A tryptophan sits in a loop of the target, a DUF2135 domain-containing protein from a Chloroflexota bacterium, just ahead of a strand whose backbone is open to pairing. An 89-residue minibinder is modelled against this edge. Every structure and every effect on binding here comes from computation, not measurement.

Target sequence: MFVFALAFIWLGQSDLLDEPPFGWTVLGSGDIQVTLSWDSTADLDLIVEDPFGERLWLGKRISGSGGELDVVAHDNCEDLGDTPVENTYWFPGSAPDGEYKVYVIYAADCEGTGTADYTVRIRKNNRTIEEISNSIVEDKEQFVTSFEWP

Starting binder: SKLEEKVDKILEKLKPRIKEDFGFTMEYKKEESPFKDYYMWNVRLRKELPDEIVTYYINLLIFKGEDITEEEVYQMIKEGIEKFEKMRQ

In silico complex, binder last:
Amino acid sequence: MFVFALAFIWLGQSDLLDEPPFGWTVLGSGDIQVTLSWDSTADLDLIVEDPFGERLWLGKRISGSGGELDVVAHDNCEDLGDTPVENTYWFPGSAPDGEYKVYVIYAADCEGTGTADYTVRIRKNNRTIEEISNSIVEDKEQFVTSFEWP
Amino acid sequence: SKLEEKVDKILEKLKPRIKEDFGFTMEYKKEESPFKDYYMWNVRLRKELPDEIVTYYINLLIFKGEDITEEEVYQMIKEGIEKFEKMRQ
């Protein structure tokens, strides 16, 4: 019975309500915002680790600390025409004090070349404090940076 | 650009409607976009409740190559509000 429910949930994830509209996207922001962007069909995933060691990523998109990975792109090589952006944020007043760590995973090449360039932007109180551009090779997880809140 | 001016006018026009429909006072500011093909606005939505102040922040990313309507901008803001309301429960 639950096997059918899991299969149904998988099929339901591709409906129109879960896809961003062509021509616009909405990103959450607040105390902290970490945005990953790239310019290819690569399936890159954003990971943000909070001060308690809890990771926000595709497999756990809402943290116990009030963080959310609200925008993902190219998951399972689907919707490759979507804006290649992923966004994680803590709503105002929710961010725990301490050190945050940012990683990027090259999860799947999709229709690419096995290497992807990306940019990570970090904002505190809606002000950019850091912008890091780098490259990542297929199947790697890469530490990008860390920062403190407040 | 004409699109940037149009979106600014739409956002200003939407302030009373957002307040009426959701109870939020909306303020906005166009900001530099990290995405070359999109304009970006930072939007603050603020509502005073008896025992707290609720504030939400969103970024509106709007594609430079296509027009956008007032109703589409309204739906962007509504989506942003619903995103935060889900997080609060």
């Amino acid at each position: 019975m639950f096997v059918f429910a899991l299969a149904f949930i998988w099929l339901g994830q591709s409906d129109l309500l879960d896809e961003p509209p062509f021509g616009w996207t909405v990103l959450g922001s607040g105390d902290i915002q970490v945005t990953l962007s790239w310019d290819s069909t690569a399936d890159l995933d954003l990971i943000v680790e909070d001060p308690f060691g809890e990771r926000l990523w595709l497999g756990k998109r809402i943290s116990g600390s009030g963080g959310e990975l609200d925008v993902v792109a190219h998951d399972n090589c689907e919707d490759l025409g979507d804006t290649p952006v992923e966004n994680t944020y803590w709503f105002p007043g929710s961010a725990p004090d301490g050190e945050y760590k940012v990683y990027v995973i090259y999860a799947a090449d999709c229709e690419g070349t096995g290497t992807a360039d990306y940019t990570v932007r970090i904002r505190k109180n809606n002000r950019t404090i850091e912008e890091i551009s780098n490259s990542i090779v297929e199947d790697k997880e890469q530490f990008v940076t860390s920062f403190e809140w407040p | 650009s004409k699109l940037e001016e149009k979106v600014d006018k739409i956002l200003e026009k939407l302030k009373p409607r957002i307040k009426e429909d959701f109870g939020f006072t909306m303020e906005y500011k166009k900001e530099e976009s990290p995405f070359k093909d999109y304009y970006m606005w930072n939007v603050r939505l603020r509502k005073e409740l008896p025992d707290e102040i609720v504030t939400y922040y969103i970024n509106l990313l709007i594609f430079k190559g296509e027009d956008i309507t007032e109703e589409e901008v309204y739906q962007m803001i509504k989506e942003g509000i619903e995103k935060f309301e889900k997080m609060r429960q």

The binder's third strand hydrogen-bonds to the backbone of target G23, T25, L27 and S29. Its second helix lies across target V26, D70, Y89 and F91, and a loop reaches target R121 and R123. Each mutant is built on the reference, the best design so far, and substitutions always refer to the binder.

Problem: What is the predicted binding consequence of N59Q with L61F?

Solution: Greatly reduced binding, so the start remains the reference. In the third strand, binder N59 and L61 pair with the backbone of target L27 and T25, and N59 also hydrogen-bonds to target Q33. The mutant cannot be placed reliably. A longer amide may miss Q33, but either substitution could be responsible.

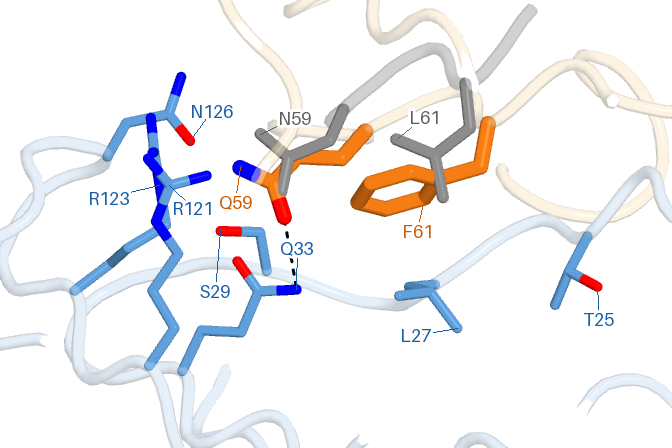
N59Q and L61F near target T25, L27 and Q33, with old side chains gray, new ones orange and target residues blue. Throughout, dashed lines are the polar contacts of just the one model drawn; some don't hold up in repeat predictions, and the text doesn't count them.

Problem: Does R44E with Q75E reduce predicted binding?

Solution: No, it increases it, and this mutant becomes the reference. Neither binder position, in the second strand and second helix respectively, holds a steady target contact before or after. Binder K83 trades its contact with target Y89 for one with V26. The added negative charge may suit this target, but the contacts do not explain the gain.

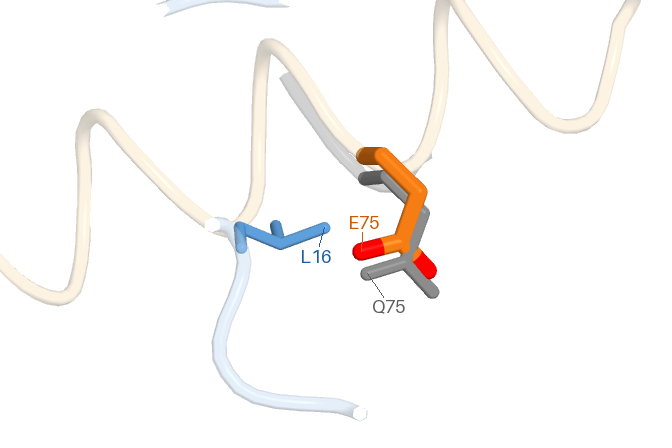
Q75E shown with target L16.

Problem: Is predicted binding increased, decreased or unchanged by Y57Q with L61Y?

Solution: Increased, and both substitutions join the reference. In the third strand, binder Q57 keeps the backbone bond to target S29 and the contact with P92, while hydrogen-bonding to N126, which the tyrosine merely lay against. Binder Y61 keeps the leucine's contacts with target T25 and L27 and adds W24.

The binder shifts, bringing its F35 and Y38 against target W24 too, at the cost of a salt bridge to target D39 and a hydrogen bond to T83. An aromatic cluster around the tryptophan and a polar partner for the asparagine plausibly help, though their shares cannot be separated.

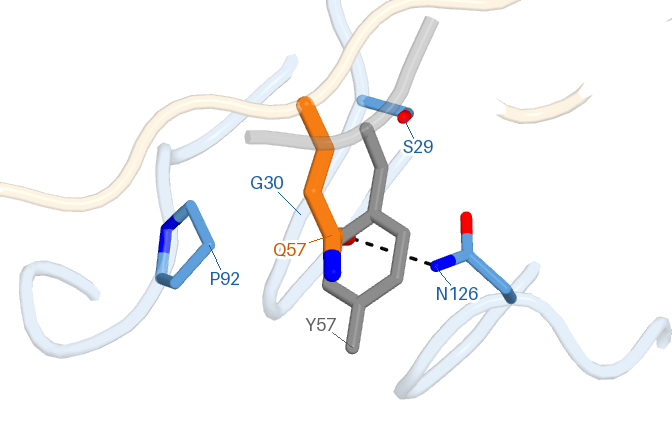
Y57Q among target S29, G30, P92 and N126.

Problem: Might G80R with F84Y make this a weaker binder in the prediction?

Solution: Yes, weaker, and the reference stands. In the second helix, binder G80 only grazes target V26, whereas R80 bonds to its backbone and forms a salt bridge with target D70. Binder Y84 keeps target Y89 and adds F91. However, the binder moves, and its F35 and Y38 leave target W24, a loss that may outweigh the new contacts.

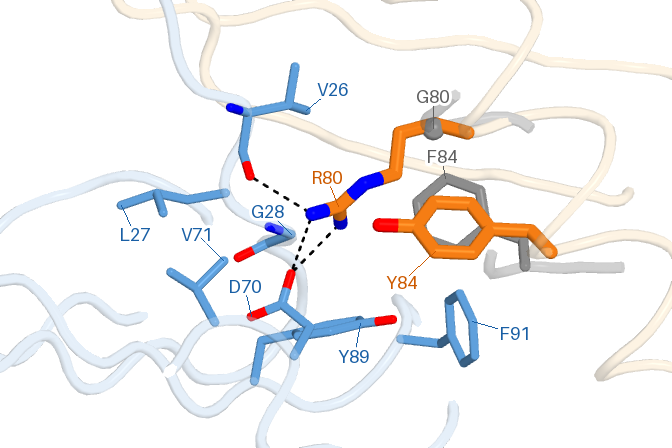
G80R and F84Y near target V26, D70, Y89 and F91.

Problem: Would E31L with K86A be expected to compromise the binder's hold?

Solution: Yes, severely, and no dependable complex emerges. Binder E31 forms a salt bridge from its loop to target R123, while helical K86 has no steady partner. Leucine cannot pair with an arginine's charge, making E31L the likelier cause, though it is not tested alone.

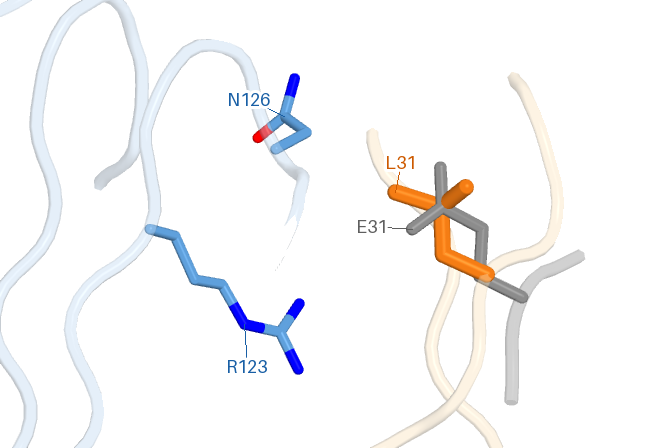
E31L beside target R123 and N126.

Problem: After M40E and G80R, does predicted binding go down?

Solution: Yes, it goes down. Binder M40, in the second strand, just brushes target R123, whereas E40 forms salt bridges with both R121 and R123. Binder R80 again reaches target V26 and D70. Yet the binder shifts, its P34 leaving target R121 and its F35 leaving W24 and V85. The new charge pairs apparently fail to repay the lost nonpolar contact.

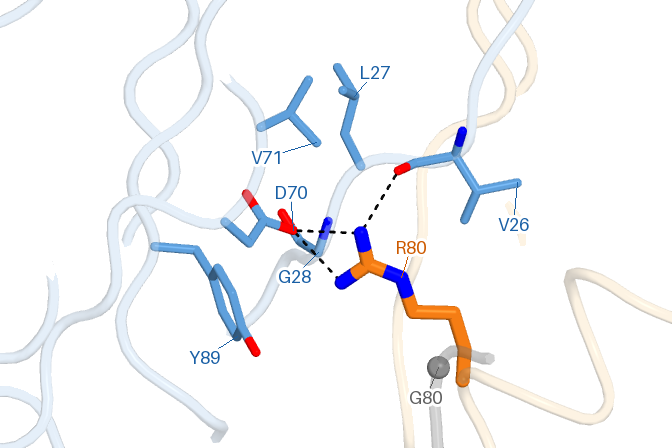
G80R near target V26, L27 and D70.

Problem: How does binding respond, in the model, to T25E with G80R?

Solution: It falls sharply. Binder position 25, in the first strand, has no lasting target contact as either residue. Binder R80 once more engages target V26 and D70, while the binder's F35 and Y38 slip off W24. This recurring displacement suggests that arginine is too bulky here, although the contacts do not show why this drop is larger.

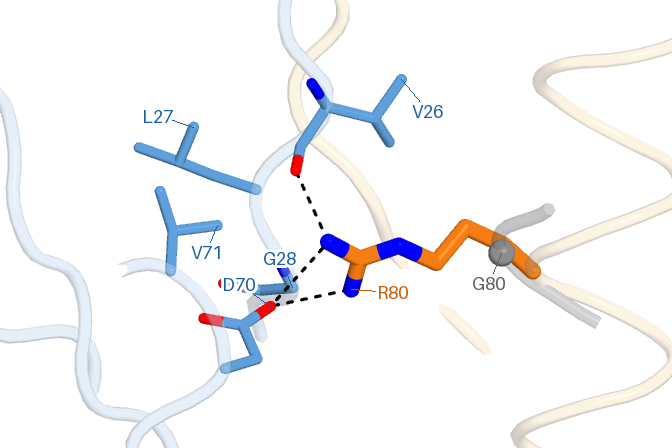
G80R with target V26, G28 and D70.

Problem: Does Y38Q with L60Y lower the computed binding?

Solution: Yes, greatly, leaving the binder's placement uncertain. In the reference, binder Y38 in the second strand rests on target W24, and L60 in the third touches target V26. Glutamine gives up the aromatic ring, and tyrosine may crowd the space that leucine fills.

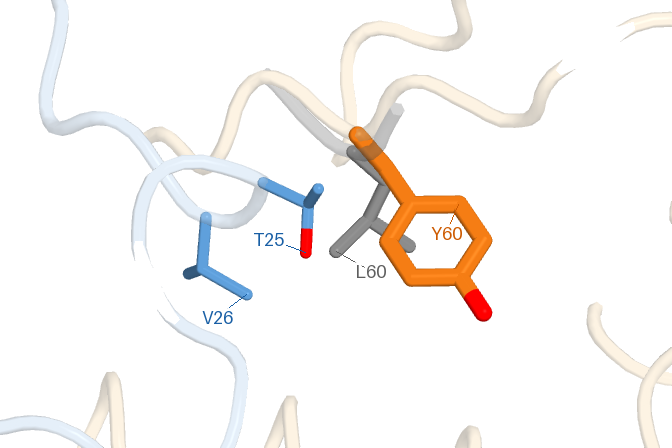
L60Y laid onto the reference's pose, beside target T25 and V26.

Problem: Should the predicted effect of F84Y with M87E be classed as an increase, a decrease or no change?

Solution: A large decrease, with no trustworthy arrangement of the chains. On the second helix, binder F84 meets target Y89, and M87 lies against target E68 and F91. Glutamate would put like charges together at E68. Since F84Y appeared earlier in a milder loss, suspicion leans toward M87E.

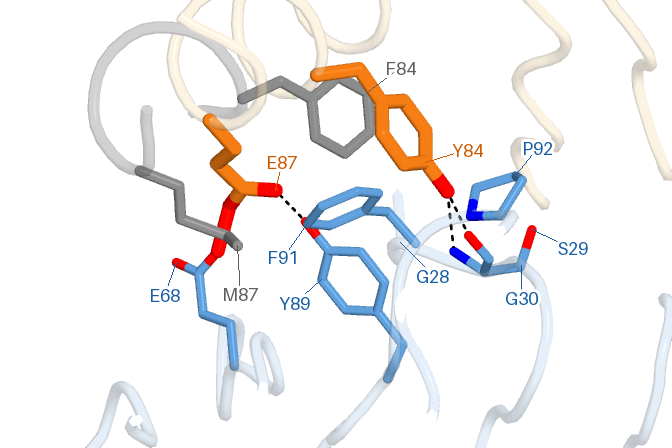
F84Y and M87E near target E68, Y89 and F91.

Problem: Is the binder predicted to be any weaker with L60I and E79R?

Solution: Yes, much weaker. Binder L60 sits against target V26, but the differently branched isoleucine only skims T25 and V26. Binder E79, in the second helix, touches target P20, F22 and V26 and hydrogen-bonds to the F22 backbone. Arginine keeps none of this steadily, so both losses may contribute.

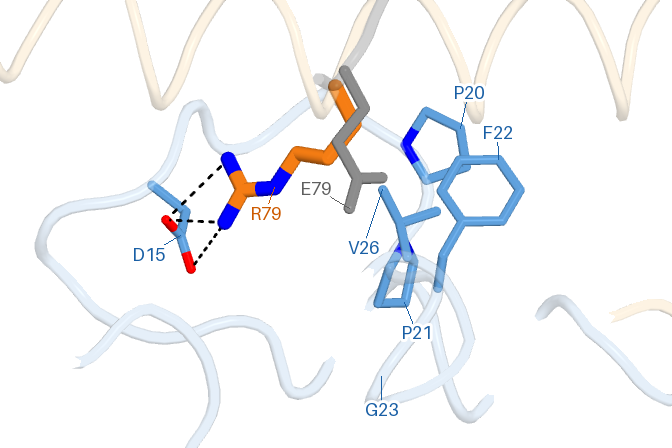
E79R near target P20, F22 and V26.

Problem: Would L60Q with M87A likely loosen the modelled hold?

Solution: Yes, by a wide margin, and the model finds no convincing fit. Glutamine puts a polar group where binder L60 meets target V26. Alanine is probably too short to replace binder M87 against target E68 and F91. Both substitutions give up hydrophobic surface.

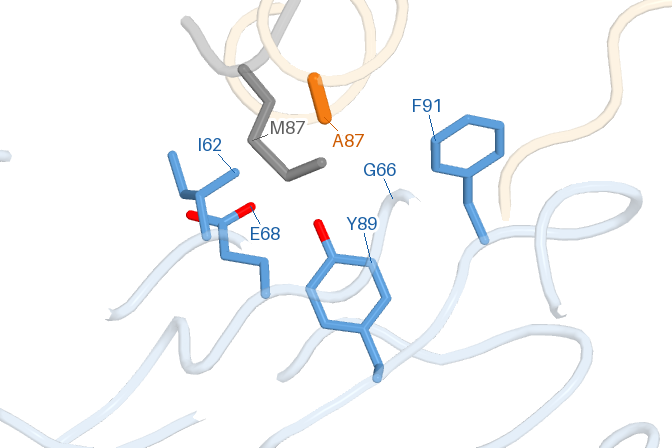
M87A with target I62, E68 and F91.

Problem: With P34E and F35L in place, does predicted binding drop?

Solution: Yes, steeply. In the binder's loop, E34 keeps the proline's contact with target R121 and adds a salt bridge. L35 retains target S37 and V85 but loses W24, which binder Y38 also leaves as the complex shifts. Binder Q57 loses its bond to target N126. The loop may need proline's rigidity, phenylalanine's reach, or both.

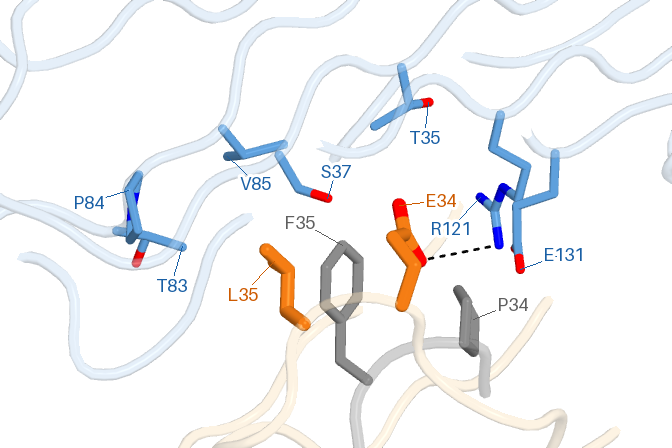
P34E and F35L near target S37, V85 and R121.

Problem: What do Y56F and M87W do to predicted binding?

Solution: They reduce it greatly, and the complex becomes uncertain. Binder Y56, in the third strand, and M87, in the second helix, both touch target F91. Phenylalanine removes a hydroxyl, while tryptophan puts a rigid double ring in place of a flexible chain. Crowding is plausible but unproven.

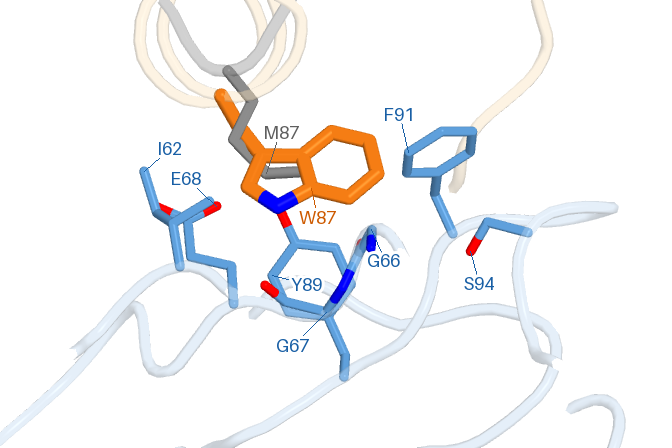
M87W laid onto the reference's pose, near target I62, E68 and F91.

Problem: Does Y38F with G80S diminish binding in the model?

Solution: Yes, considerably. Binder position 38 moves from target W24 to T83, while S80, like the glycine, scarcely reaches target V26. Binder F35 and Y61 also lose W24, although binder I68 picks it up. Either the tyrosine's hydroxyl or the glycine's small size may help maintain the aromatic cluster.

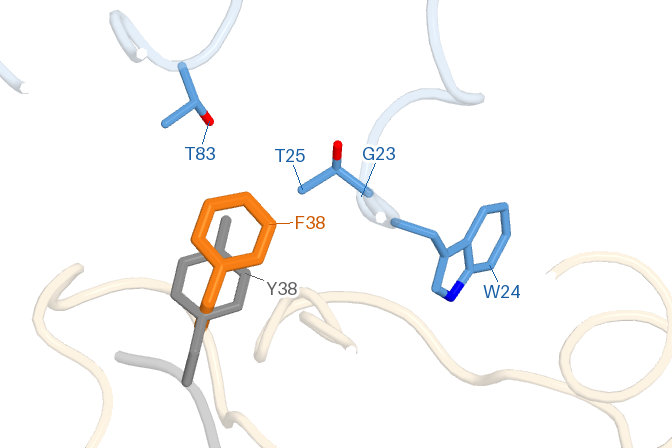
Y38F near target W24 and T83.

Problem: Do N42Y and L60Y leave predicted binding higher, lower or level?

Solution: Far lower, with no settled placement. Binder N42, in the second strand, lightly touches target S29 and N126, and L60 contacts target V26. Both sites must now take a large ring. Each mutant carrying L60Y behaves this way, which suggests limited room beside V26.

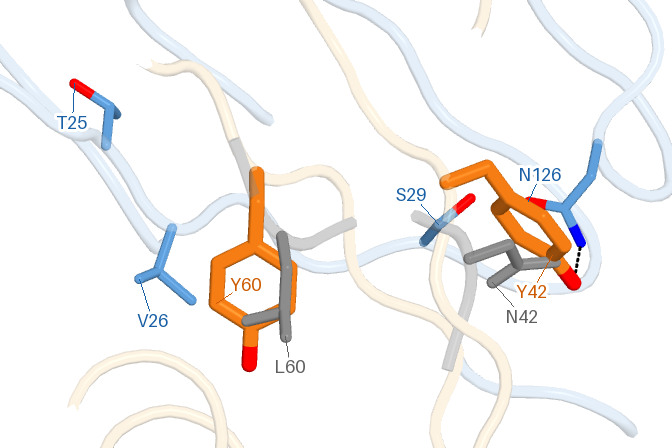
N42Y and L60Y with target T25, V26, S29 and N126.

Problem: Could F35L with N59Y make for a weaker binder, as computed?

Solution: Yes, a far weaker one, which the model cannot position reliably. Binder F35 normally spans target W24, S37 and V85, and leucine has already fallen short of W24 in another mutant. Binder N59 hydrogen-bonds to target Q33, a bond that bulky tyrosine is unlikely to reproduce.

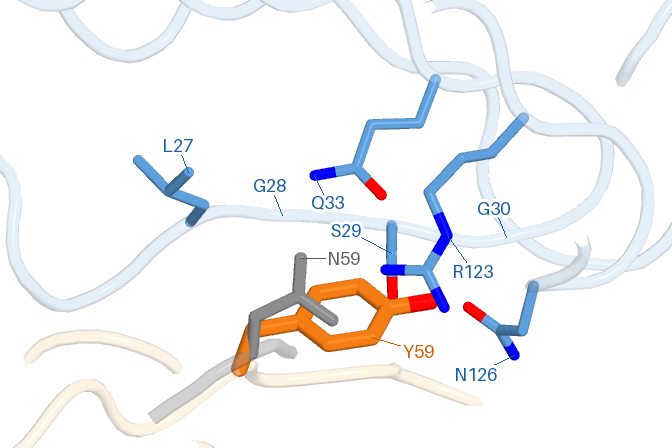
N59Y laid onto the reference's pose, near target L27 and Q33.

Problem: Is the predicted hold compromised by E75N with K86E?

Solution: Yes, heavily, and no credible complex results. In the current reference, binder E75 lies against target F22, which the shorter asparagine may not reach. Binder K86, further along the helix, has no steady target contact, so contacts cannot explain any part its charge reversal plays.

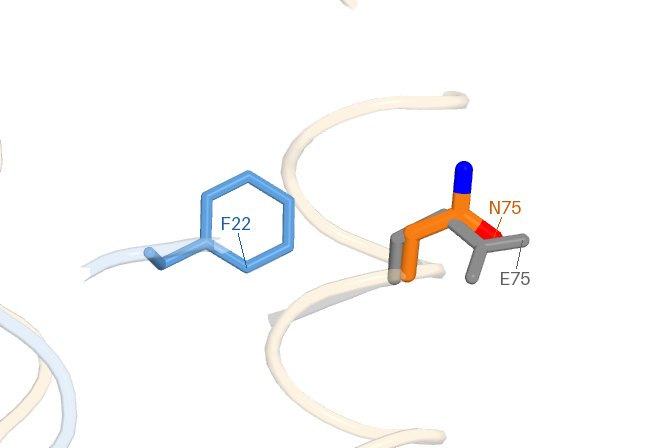
E75N laid onto the reference's pose, beside target F22.

Problem: After Q57F and E75D, is binding expected to go down?

Solution: Yes, a long way. Binder F57 keeps the backbone bond to target S29 but loses P92 and can only lie against N126, without a hydrogen bond. Binder D75 loses target F22 despite keeping the charge, hinting that length matters. The binder also shifts, taking its F35 and Y38 off target W24.

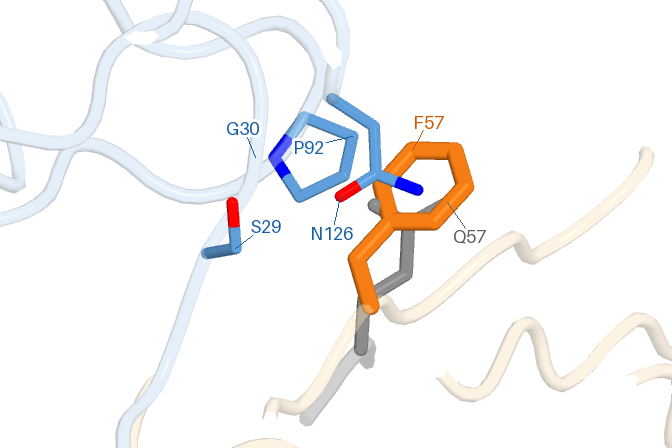
Q57F among target S29, G30, P92 and N126.

The best design overall carries R44E, Y57Q, L61Y and Q75E. Its modelled interface is confident, and its predicted binding is far better than that of the start.

Final binder: SKLEEKVDKILEKLKPRIKEDFGFTMEYKKEESPFKDYYMWNVELRKELPDEIVTYQINLYIFKGEDITEEEVYEMIKEGIEKFEKMRQ

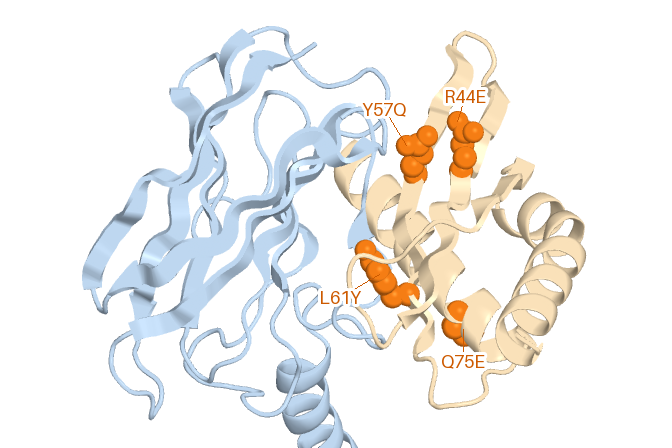
The whole final complex, with the target pale blue, the binder pale orange and side chains that differ from the start as orange spheres.

Because substitutions come in pairs, preferences at single positions remain inferences. The predictions favor a binder strand paired with the backbone of target T25, L27 and S29, with amides at binder Q57 and N59 for target N126 and Q33. They also favor aromatic side chains at binder F35, Y38 and Y61, gathered around target W24.

Around that core, the favored binder has leucine at 60 against target V26 and glycine at 80 nearby. It keeps glutamates at 75 and 79 beside target F22, flexible M87 at target F91, and the salt bridges from E31 to target R123 and K83 to target D70. The predictions argue against bulk at binder 60 and 80, a charged, tiny or oversized residue at 87, and extra salt bridges that come at the price of the cluster on target W24.